The target is the minor capsid protein of Ligilactobacillus saerimneri.

Target sequence: MDLADQIQDKINALDLGITVDQGYLTGKQATEVVLYSLPGGTVVEEDFAGNKTERYMFEVTMRSQDQELINRTLFKIAELINDPNFTLTSNDNSFYFTDIEMLGFPHVVSIDVEEFAVYSLDFAVTIDVMNNSKG

Starting binder sequence: DYRDGLRLFYRYYDDDYDDYFELYYDDDGNFYLFLYLDGREYEVVASDNDSFVRQLKEIFAEYLIGSDALYYRRLYNRVLMYYRRAVWAIERQ

Here is the predicted structure of the unmutated complex.
């Protein structure tokens, strides 16, 4: 299922000036943005044919000494999420997009003594997954 | 009657907006969507995905630019979800 890849591609299609990678912050670059896929998802609904609505949580985390850049970057991503025309399309039809929901505004996680700030933006994506198992 | 021979696949009602939809199909591969949005009634009749999606987009266009646009984005995608499930179910019969 290519859900995280499609989210990453949508975010990287924005003109951010930095590439968002999947994974965790490494601290190896002065400015770093990552998309983290929270482990596990929940089945919100299932029909009698085994088709499921599933909800997954994601986090975009950005680290930089430039907090104005962090705010600009994360609020552009928030604007994308809140775009009424937002959608995701799977390359292999492993999911169909139904909803995306911001779970709060971008918020500070930490600031160290060298003034590196870490901010996060949390959101949930709801998808429909067709039952392709043989009966 | 217009609904004679139609089989109900799904009915949805939104308690907060008092909007609803019903999705039906017939034995000839046609889908019938009845929508009630913001006090107005709409109908989609289609025998293929492109026609269904085009008509649905035309109906939702004004709702996706208003103050409740995110709610209508969610409702639009819910209609498509159940349409897709209906197509999938019929193909397996």
């Amino acid at each position: 299922m290519d859900l995280a890849d499609q989210i990453q591609d949508k975010i990287n299609a924005l003109d951010l000036g930095i590439t968002v990678d999947q994974g965790y912050l490494t601290g190896k670059q002065a400015t770093e943005v990552v998309l983290y896929s929270l482990p596990g998802g929940t089945v919100v609904e299932e029909d009698f044919a085994g088709n499921k609505t599933e909800r997954y949580m994601f986090e975009v985390t950005m680290r930089s000494q430039d907090q104005e850049l962090i705010n600009r970057t994360l609020f552009k991503i928030a604007e994308l999420i809140n775009d009424p025309n937002f959608t995701l399309t799977s390359n292999d039809n492993s999911f169909y997009f139904t909803d995306i929901e911001m779970l709060g505004f971008p918020h500070v996680v930490s600031i160290d003594v060298e003034e590196f700030a870490v901010y996060s933006l949390d959101f949930a994506v709801t998808i429909d997954v067709m039952n392709n198992s043989k009966g | 009657d217009y609904r004679d021979g139609l089989r109900l696949f799904y009915r949805y009602y939104d308690d907060d907006y008092d909007d609803y939809f019903e999705l039906y199909y017939d034995d000839d591969g046609n889908f019938y969507l009845f929508l009630y949005l913001d006090g107005r009634e709409y109908e989609v009749v289609a025998s293929d995905n492109d026609s269904f999606v085009r008509q649905l987009k035309e109906i939702f266009a004004e709702y996706l630019i208003g103050s409740d646009a995110l709610y209508y984005r969610r409702l639009y995608n819910r209609v498509l979800m159940y349409y897709r499930r209906a197509v999938w179910a019929i193909e397996r019969q």

All structures here were computed, and every effect on binding was inferred from those models rather than measured.

The first variant, R73F/R74T, gave a large predicted loss. Both positions lie on the binder's second helix. R73 had hydrogen-bonded to the backbone of target I81, D83 and I100, packed against P84 and formed a salt bridge with D99, while binder R74 rested against D99. The variant could not be docked reliably. Phenylalanine cannot donate those hydrogen bonds and the pair removed two positive charges beside an aspartate, so either substitution may have contributed.

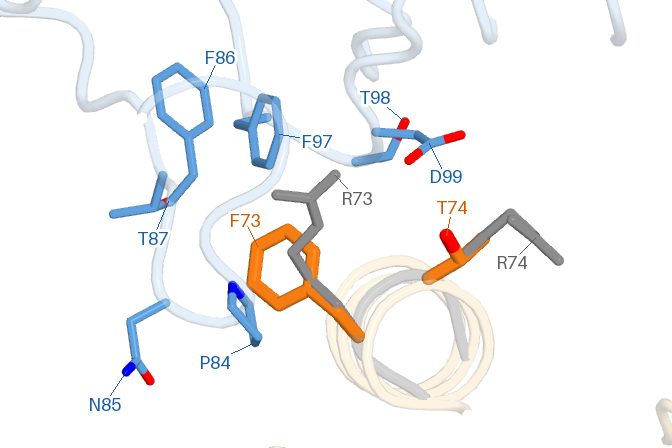
R73F/R74T is overlaid on the earlier pose near target P84 and D99, with old side chains gray, new ones orange and target residues blue. Dashes in these pictures mark polar contacts in a single prediction; the description keeps to bonds found in a majority of the models.

With R85V alone, the modelled interaction became much weaker. Further along the same helix, R85 had formed salt bridges with three acidic residues on the target's strands, E45, D47 and D128, as well as hydrogen-bonding to T53 and lying against N51. No convincing complex emerged with valine. A short, uncharged side chain can neither reach nor compensate that cluster of carboxylates, which probably explains the result.

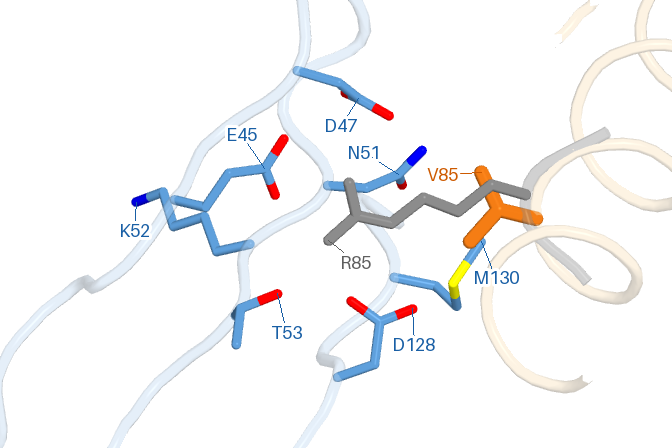
R85V is placed on the earlier pose among target E45, D47, N51, T53 and D128.

R73Q/Y82L also produced a large predicted loss, leaving the binding mode uncertain. Binder Y82, on the second helix, had only grazed target E45, so suspicion fell mainly on R73. Glutamine can donate hydrogen bonds, but it is shorter than arginine, neutral, and less able to serve several backbone carbonyls at once. The leucine's share could not be separated out.

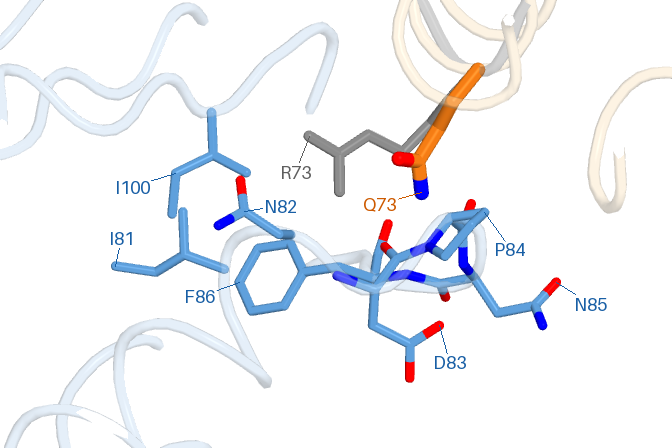
R73Q is superposed on the earlier pose beside target I81, D83, P84 and I100.

L64I weakened the modelled interaction sharply. L64 sits on the binder's first helix and had made only glancing contact with target P84, yet the variant had no dependable docking position. The contacts did not explain so large an effect. A β-branched side chain might disturb the helix or its packing within the binder, but that is conjecture.

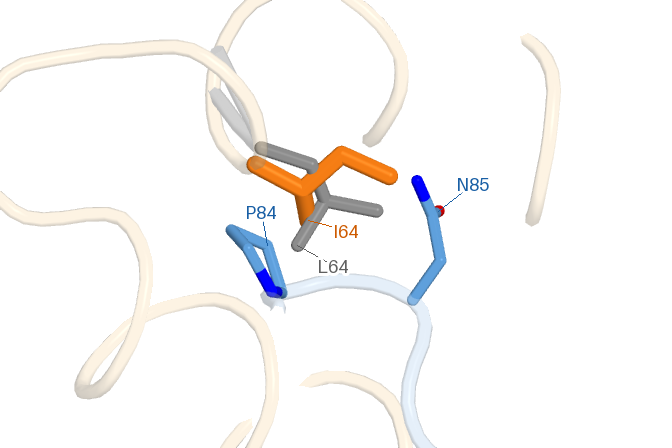
L64I appears on the earlier pose next to target P84 and N85.

For N77Q/R85I, the outcome was a large predicted loss, again without a trustworthy complex. Binder N77, on the second helix, had packed against target T98 and hydrogen-bonded to its backbone, a geometry that glutamine's extra methylene could upset. Isoleucine at 85, like valine before it, had no charge to offer the target's acidic cluster. That may have been enough by itself, so little could be concluded about position 77.

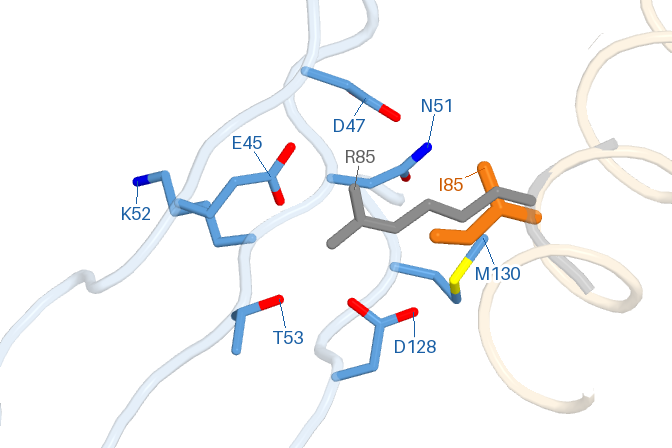
R85I is laid over the earlier pose, facing target E45, D47, T53 and D128.

Y82V/R84K left the modelled interaction far weaker, with no well-defined pose. Binder R84, also on the second helix, had packed against target Y96 and M130. Lysine keeps the charge but lacks the flat guanidinium group that can lie against aromatic and sulfur-containing side chains. Valine at 82, meanwhile, replaced a residue with little target contact, but it is a poor helix former. Either change could have been responsible.

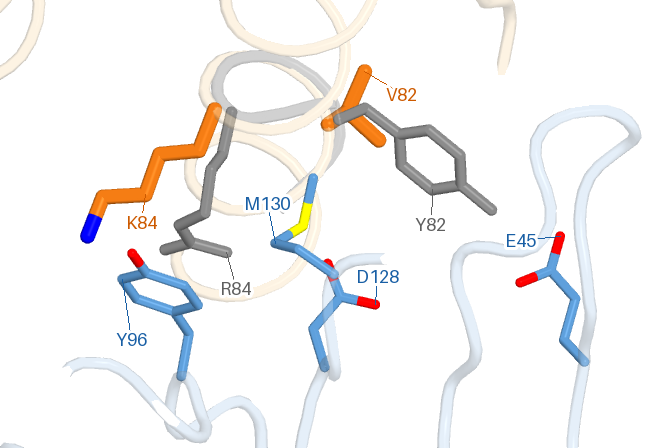
Y82V/R84K is set on the earlier pose with target E45, Y96, D128 and M130.

Y32H/W88Y brought a predicted gain and became the best design so far. Position 32, on the binder's third strand, had no persistent target contact before or after. Near the end of the second helix, W88 had packed against target A49, N51, M130 and N131; the smaller tyrosine kept M130 and added a hydrogen bond to Y96. An aromatic ring with a polar tip plausibly suits this partly polar patch, although an indirect contribution from H32 could not be excluded.

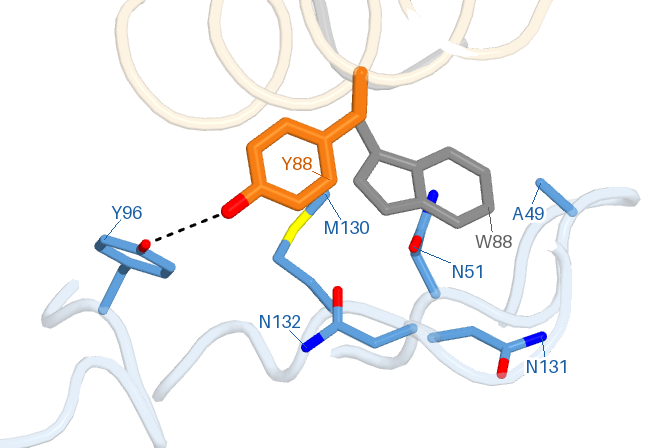
W88Y is shown among target A49, N51, Y96, M130 and N131.

Y10K/R73I, made on that new background, caused a large predicted loss. Y10, on the binder's first strand, had just brushed target D47, while R73 still held its three backbone partners and packed on P84. The variant could not be placed with confidence. Isoleucine has no side-chain donors for those carbonyls, which seemed the likelier cause, though losing the tyrosine might also have affected the binder's sheet.

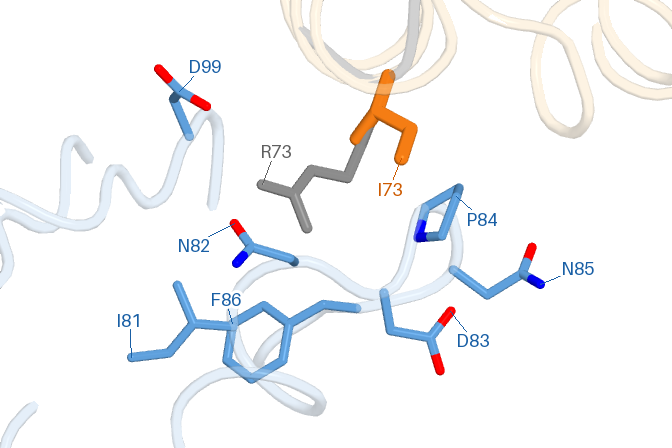
R73I is overlaid on the earlier pose near target I81, D83, P84 and D99.

The modelled interaction was likewise much weaker with L64M/R73M, and the docking was unresolved. Both original side chains had lain near target P84. Methionine has much of arginine's length and flexibility but cannot replace its hydrogen bonds, suggesting that reach alone was insufficient. Position 64 had already proved sensitive, however, so the loss could not be assigned to R73M alone.

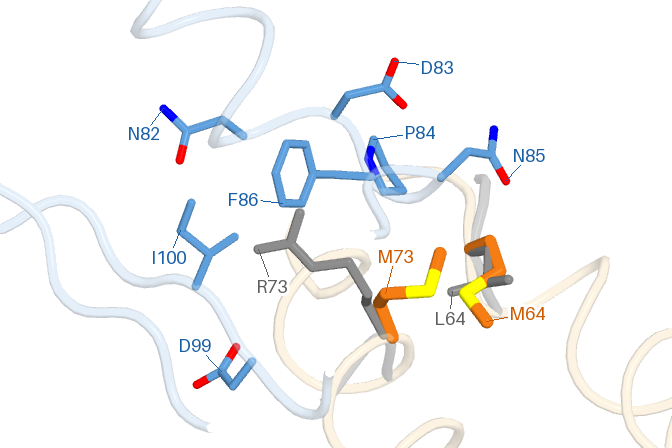
L64M/R73M is superposed on the earlier pose around target D83, P84 and I100.

R92T made no appreciable difference to predicted binding and was not kept. At the binder's C-terminal end, R92 had hydrogen-bonded to the backbone of target N131, whereas threonine packed against K134. Binder Y88 gave up its bond to Y96, took over the N131 backbone and gained packing with target A49 and N51. Binder R85 lost its contacts with D47 and M130. These exchanges appeared to cancel out.

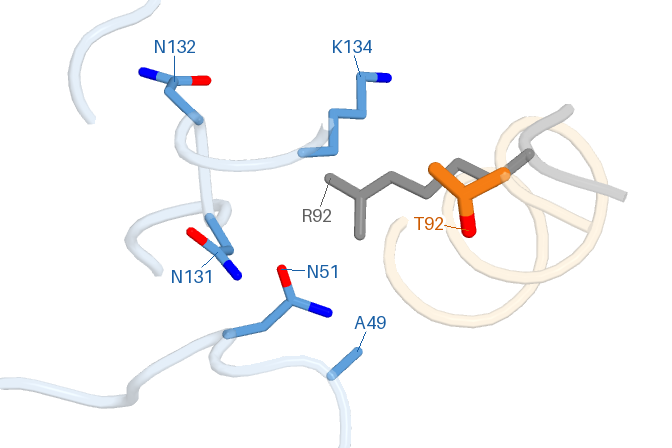
R92T is shown with target A49, N51, N131 and K134.

R92F also left the modelled interaction essentially unchanged and was set aside. The phenylalanine found no lasting partner on the target. Binder Y88 again traded Y96 for the N131 backbone and packed against A49, and binder R85 again lost D47 and M130, while binder R84 gained a salt bridge with target D128. With two such different replacements tolerated, the arginine at 92 looked dispensable.

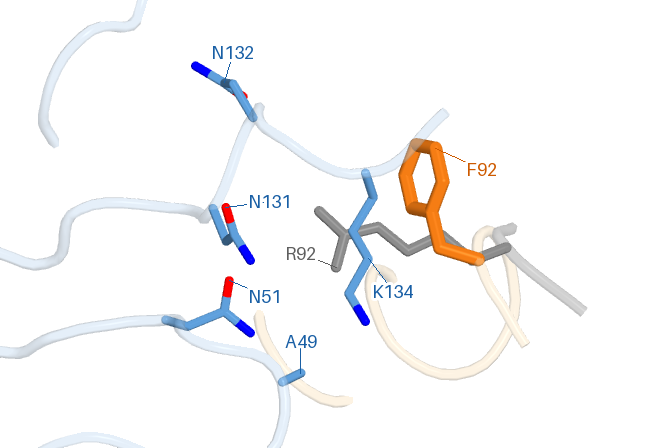
R92F is drawn alongside target N131, N132 and K134.

R74Q/R84K resulted in a large predicted loss, with no reliable binding mode. Binder R74 had packed against target D99, and binder R84 against Y96 and M130. Glutamine removed a positive charge near the aspartate, and lysine altered the shape presented to the other two. Both variants containing R84K had now fared badly, as had both that replaced R74, but neither position had been changed alone.

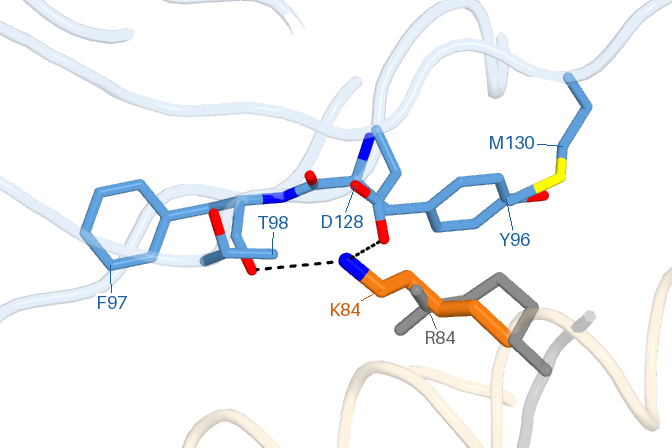
R84K is shown in the neighborhood of target Y96, T98, D128 and M130.

N77F strengthened the modelled interaction and was carried forward with Y32H/W88Y. The asparagine's hydrogen bond to the backbone of target T98 disappeared, but the ring kept the packing with T98 and extended it to T87 and F97. Burying more nonpolar surface in the middle of the helix probably outweighed the lost bond. Elsewhere, binder Y88 released Y96, packed against A49 and N51 and replaced R92 at the N131 backbone, while binder R85 lost contact with M130.

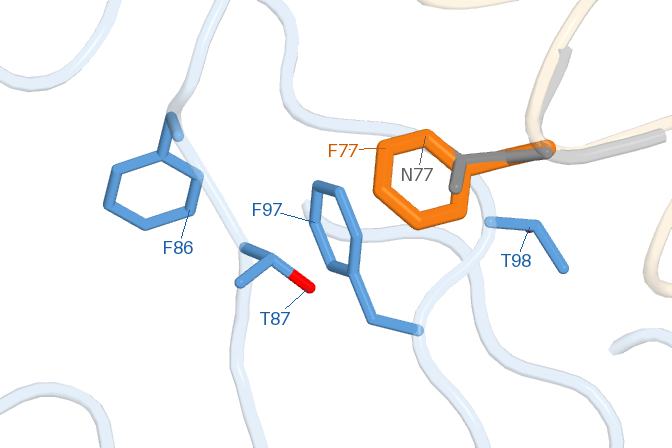
N77F is shown with target F86, T87, F97 and T98.

Y10W/L70V made the modelled interaction far weaker. Binder L70, early in the second helix, had packed against target N82, and the shorter valine no longer did so consistently. Tryptophan at 10 did not keep the tyrosine's slight touch on target D47. Binder R73 and R74 both gained salt bridges with target D99, but these did not compensate. The lost packing at 70 was a plausible cause, though the bulkier residue on the binder's strand might also have mattered.

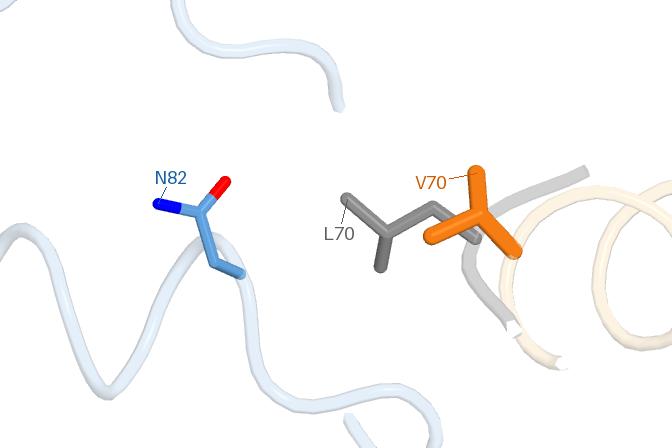
L70V is shown opposite target N82.

V53A/R92H yielded a predicted gain, and both substitutions joined the best design so far. Position 53, on the binder's first helix, had no stable contact with the target as either residue. R92, which by then hydrogen-bonded to the backbone of target S133, gave way to a histidine with no regular partner. The contacts therefore did not account for the gain, and neither substitution could be credited individually.

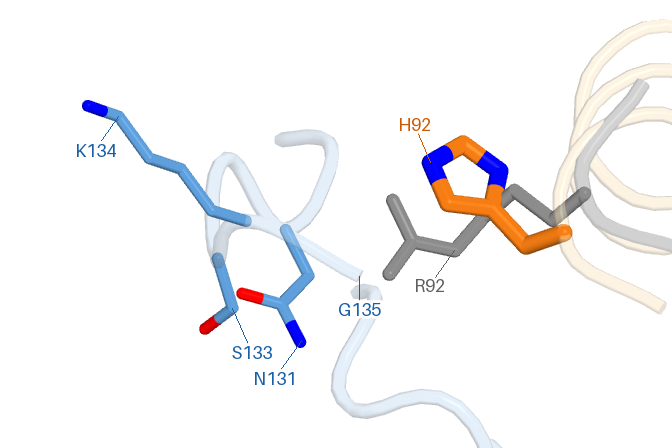
R92H is drawn near target N131, S133, K134 and G135.

With K57R/V87A, predicted binding stayed about level, and the pair was not adopted. K57, on the binder's first helix, had only skimmed target N85, and the longer arginine formed a hydrogen bond with it. Binder position 87, on the second helix, made no sustained target contact as valine or alanine. A hydrogen bond at the edge of an interface competes with water and may be worth little.

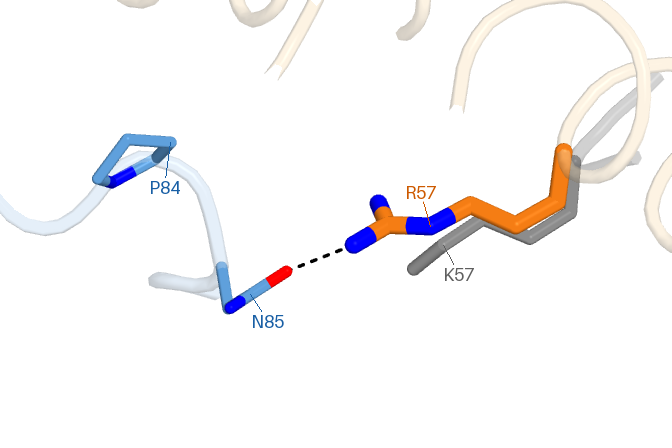
K57R is shown beside target P84 and N85.

K57R on its own was also neutral for the modelled interaction and was not retained. This time the arginine made no consistent contact with the target. Its bond to target N85 in the preceding variant was thus probably marginal, and position 57 seemed to accept either basic residue.

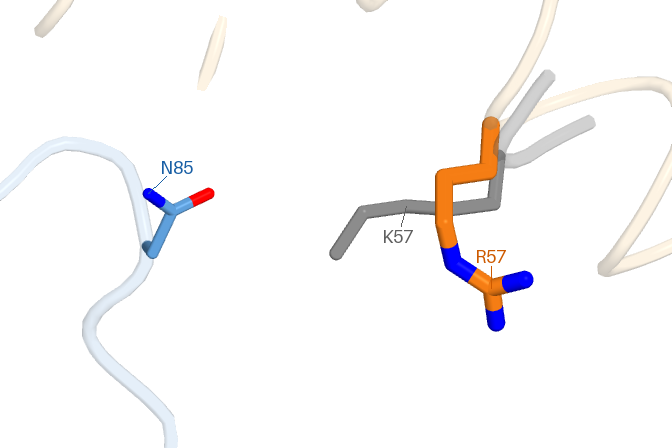
K57R is shown near target N85.

The best design overall carried Y32H/V53A/N77F/W88Y/R92H. It showed a large predicted gain over the starting binder, and its interface was modelled with confidence.

Final binder sequence: DYRDGLRLFYRYYDDDYDDYFELYYDDDGNFHLFLYLDGREYEVVASDNDSFARQLKEIFAEYLIGSDALYYRRLYFRVLMYYRRAVYAIEHQ

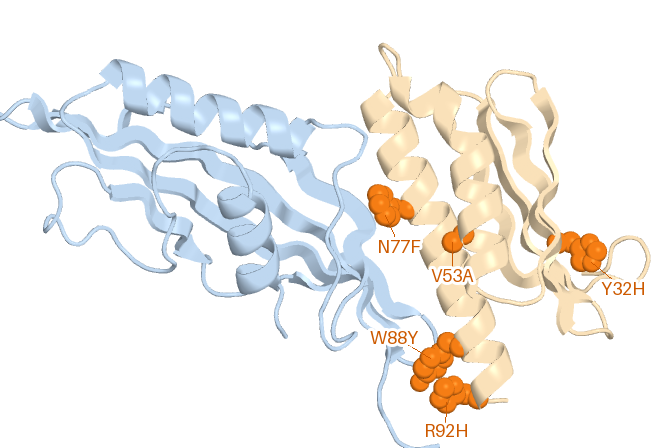
The whole final complex is shown with the target pale blue, the binder pale orange and the side chains that differ from the start as orange spheres.

For this target, the predictions favored one helical face with arginines at the polar sites and aromatic rings between and beyond them. The clearest requirement was binder R85, engaging target E45, D47 and D128. Binder R73, bonding to the backbone of target I81, D83 and I100, also appeared important: all four replacements accompanied large predicted losses, although each came with a second substitution. On similarly indirect evidence, the models favored keeping binder R74 against target D99, L70 against N82, and R84 against Y96 and M130, where it ended up also pairing with D128.

Phenylalanine was preferred to asparagine at binder position 77, covering target T87, F97 and T98. Tyrosine at 88, introduced together with H32, suited target A49, N51, M130 and the N131 backbone. Binder A69 against target P84 and binder M81 against T98 and D128 completed the face, but were never varied. Binder positions 57 and 92 tolerated the changes tried. The predictions argued against uncharged replacements at 73 or 85, against assuming that lysine could stand in for R84, and against treating L64 as free to change simply because it made so little contact with the target.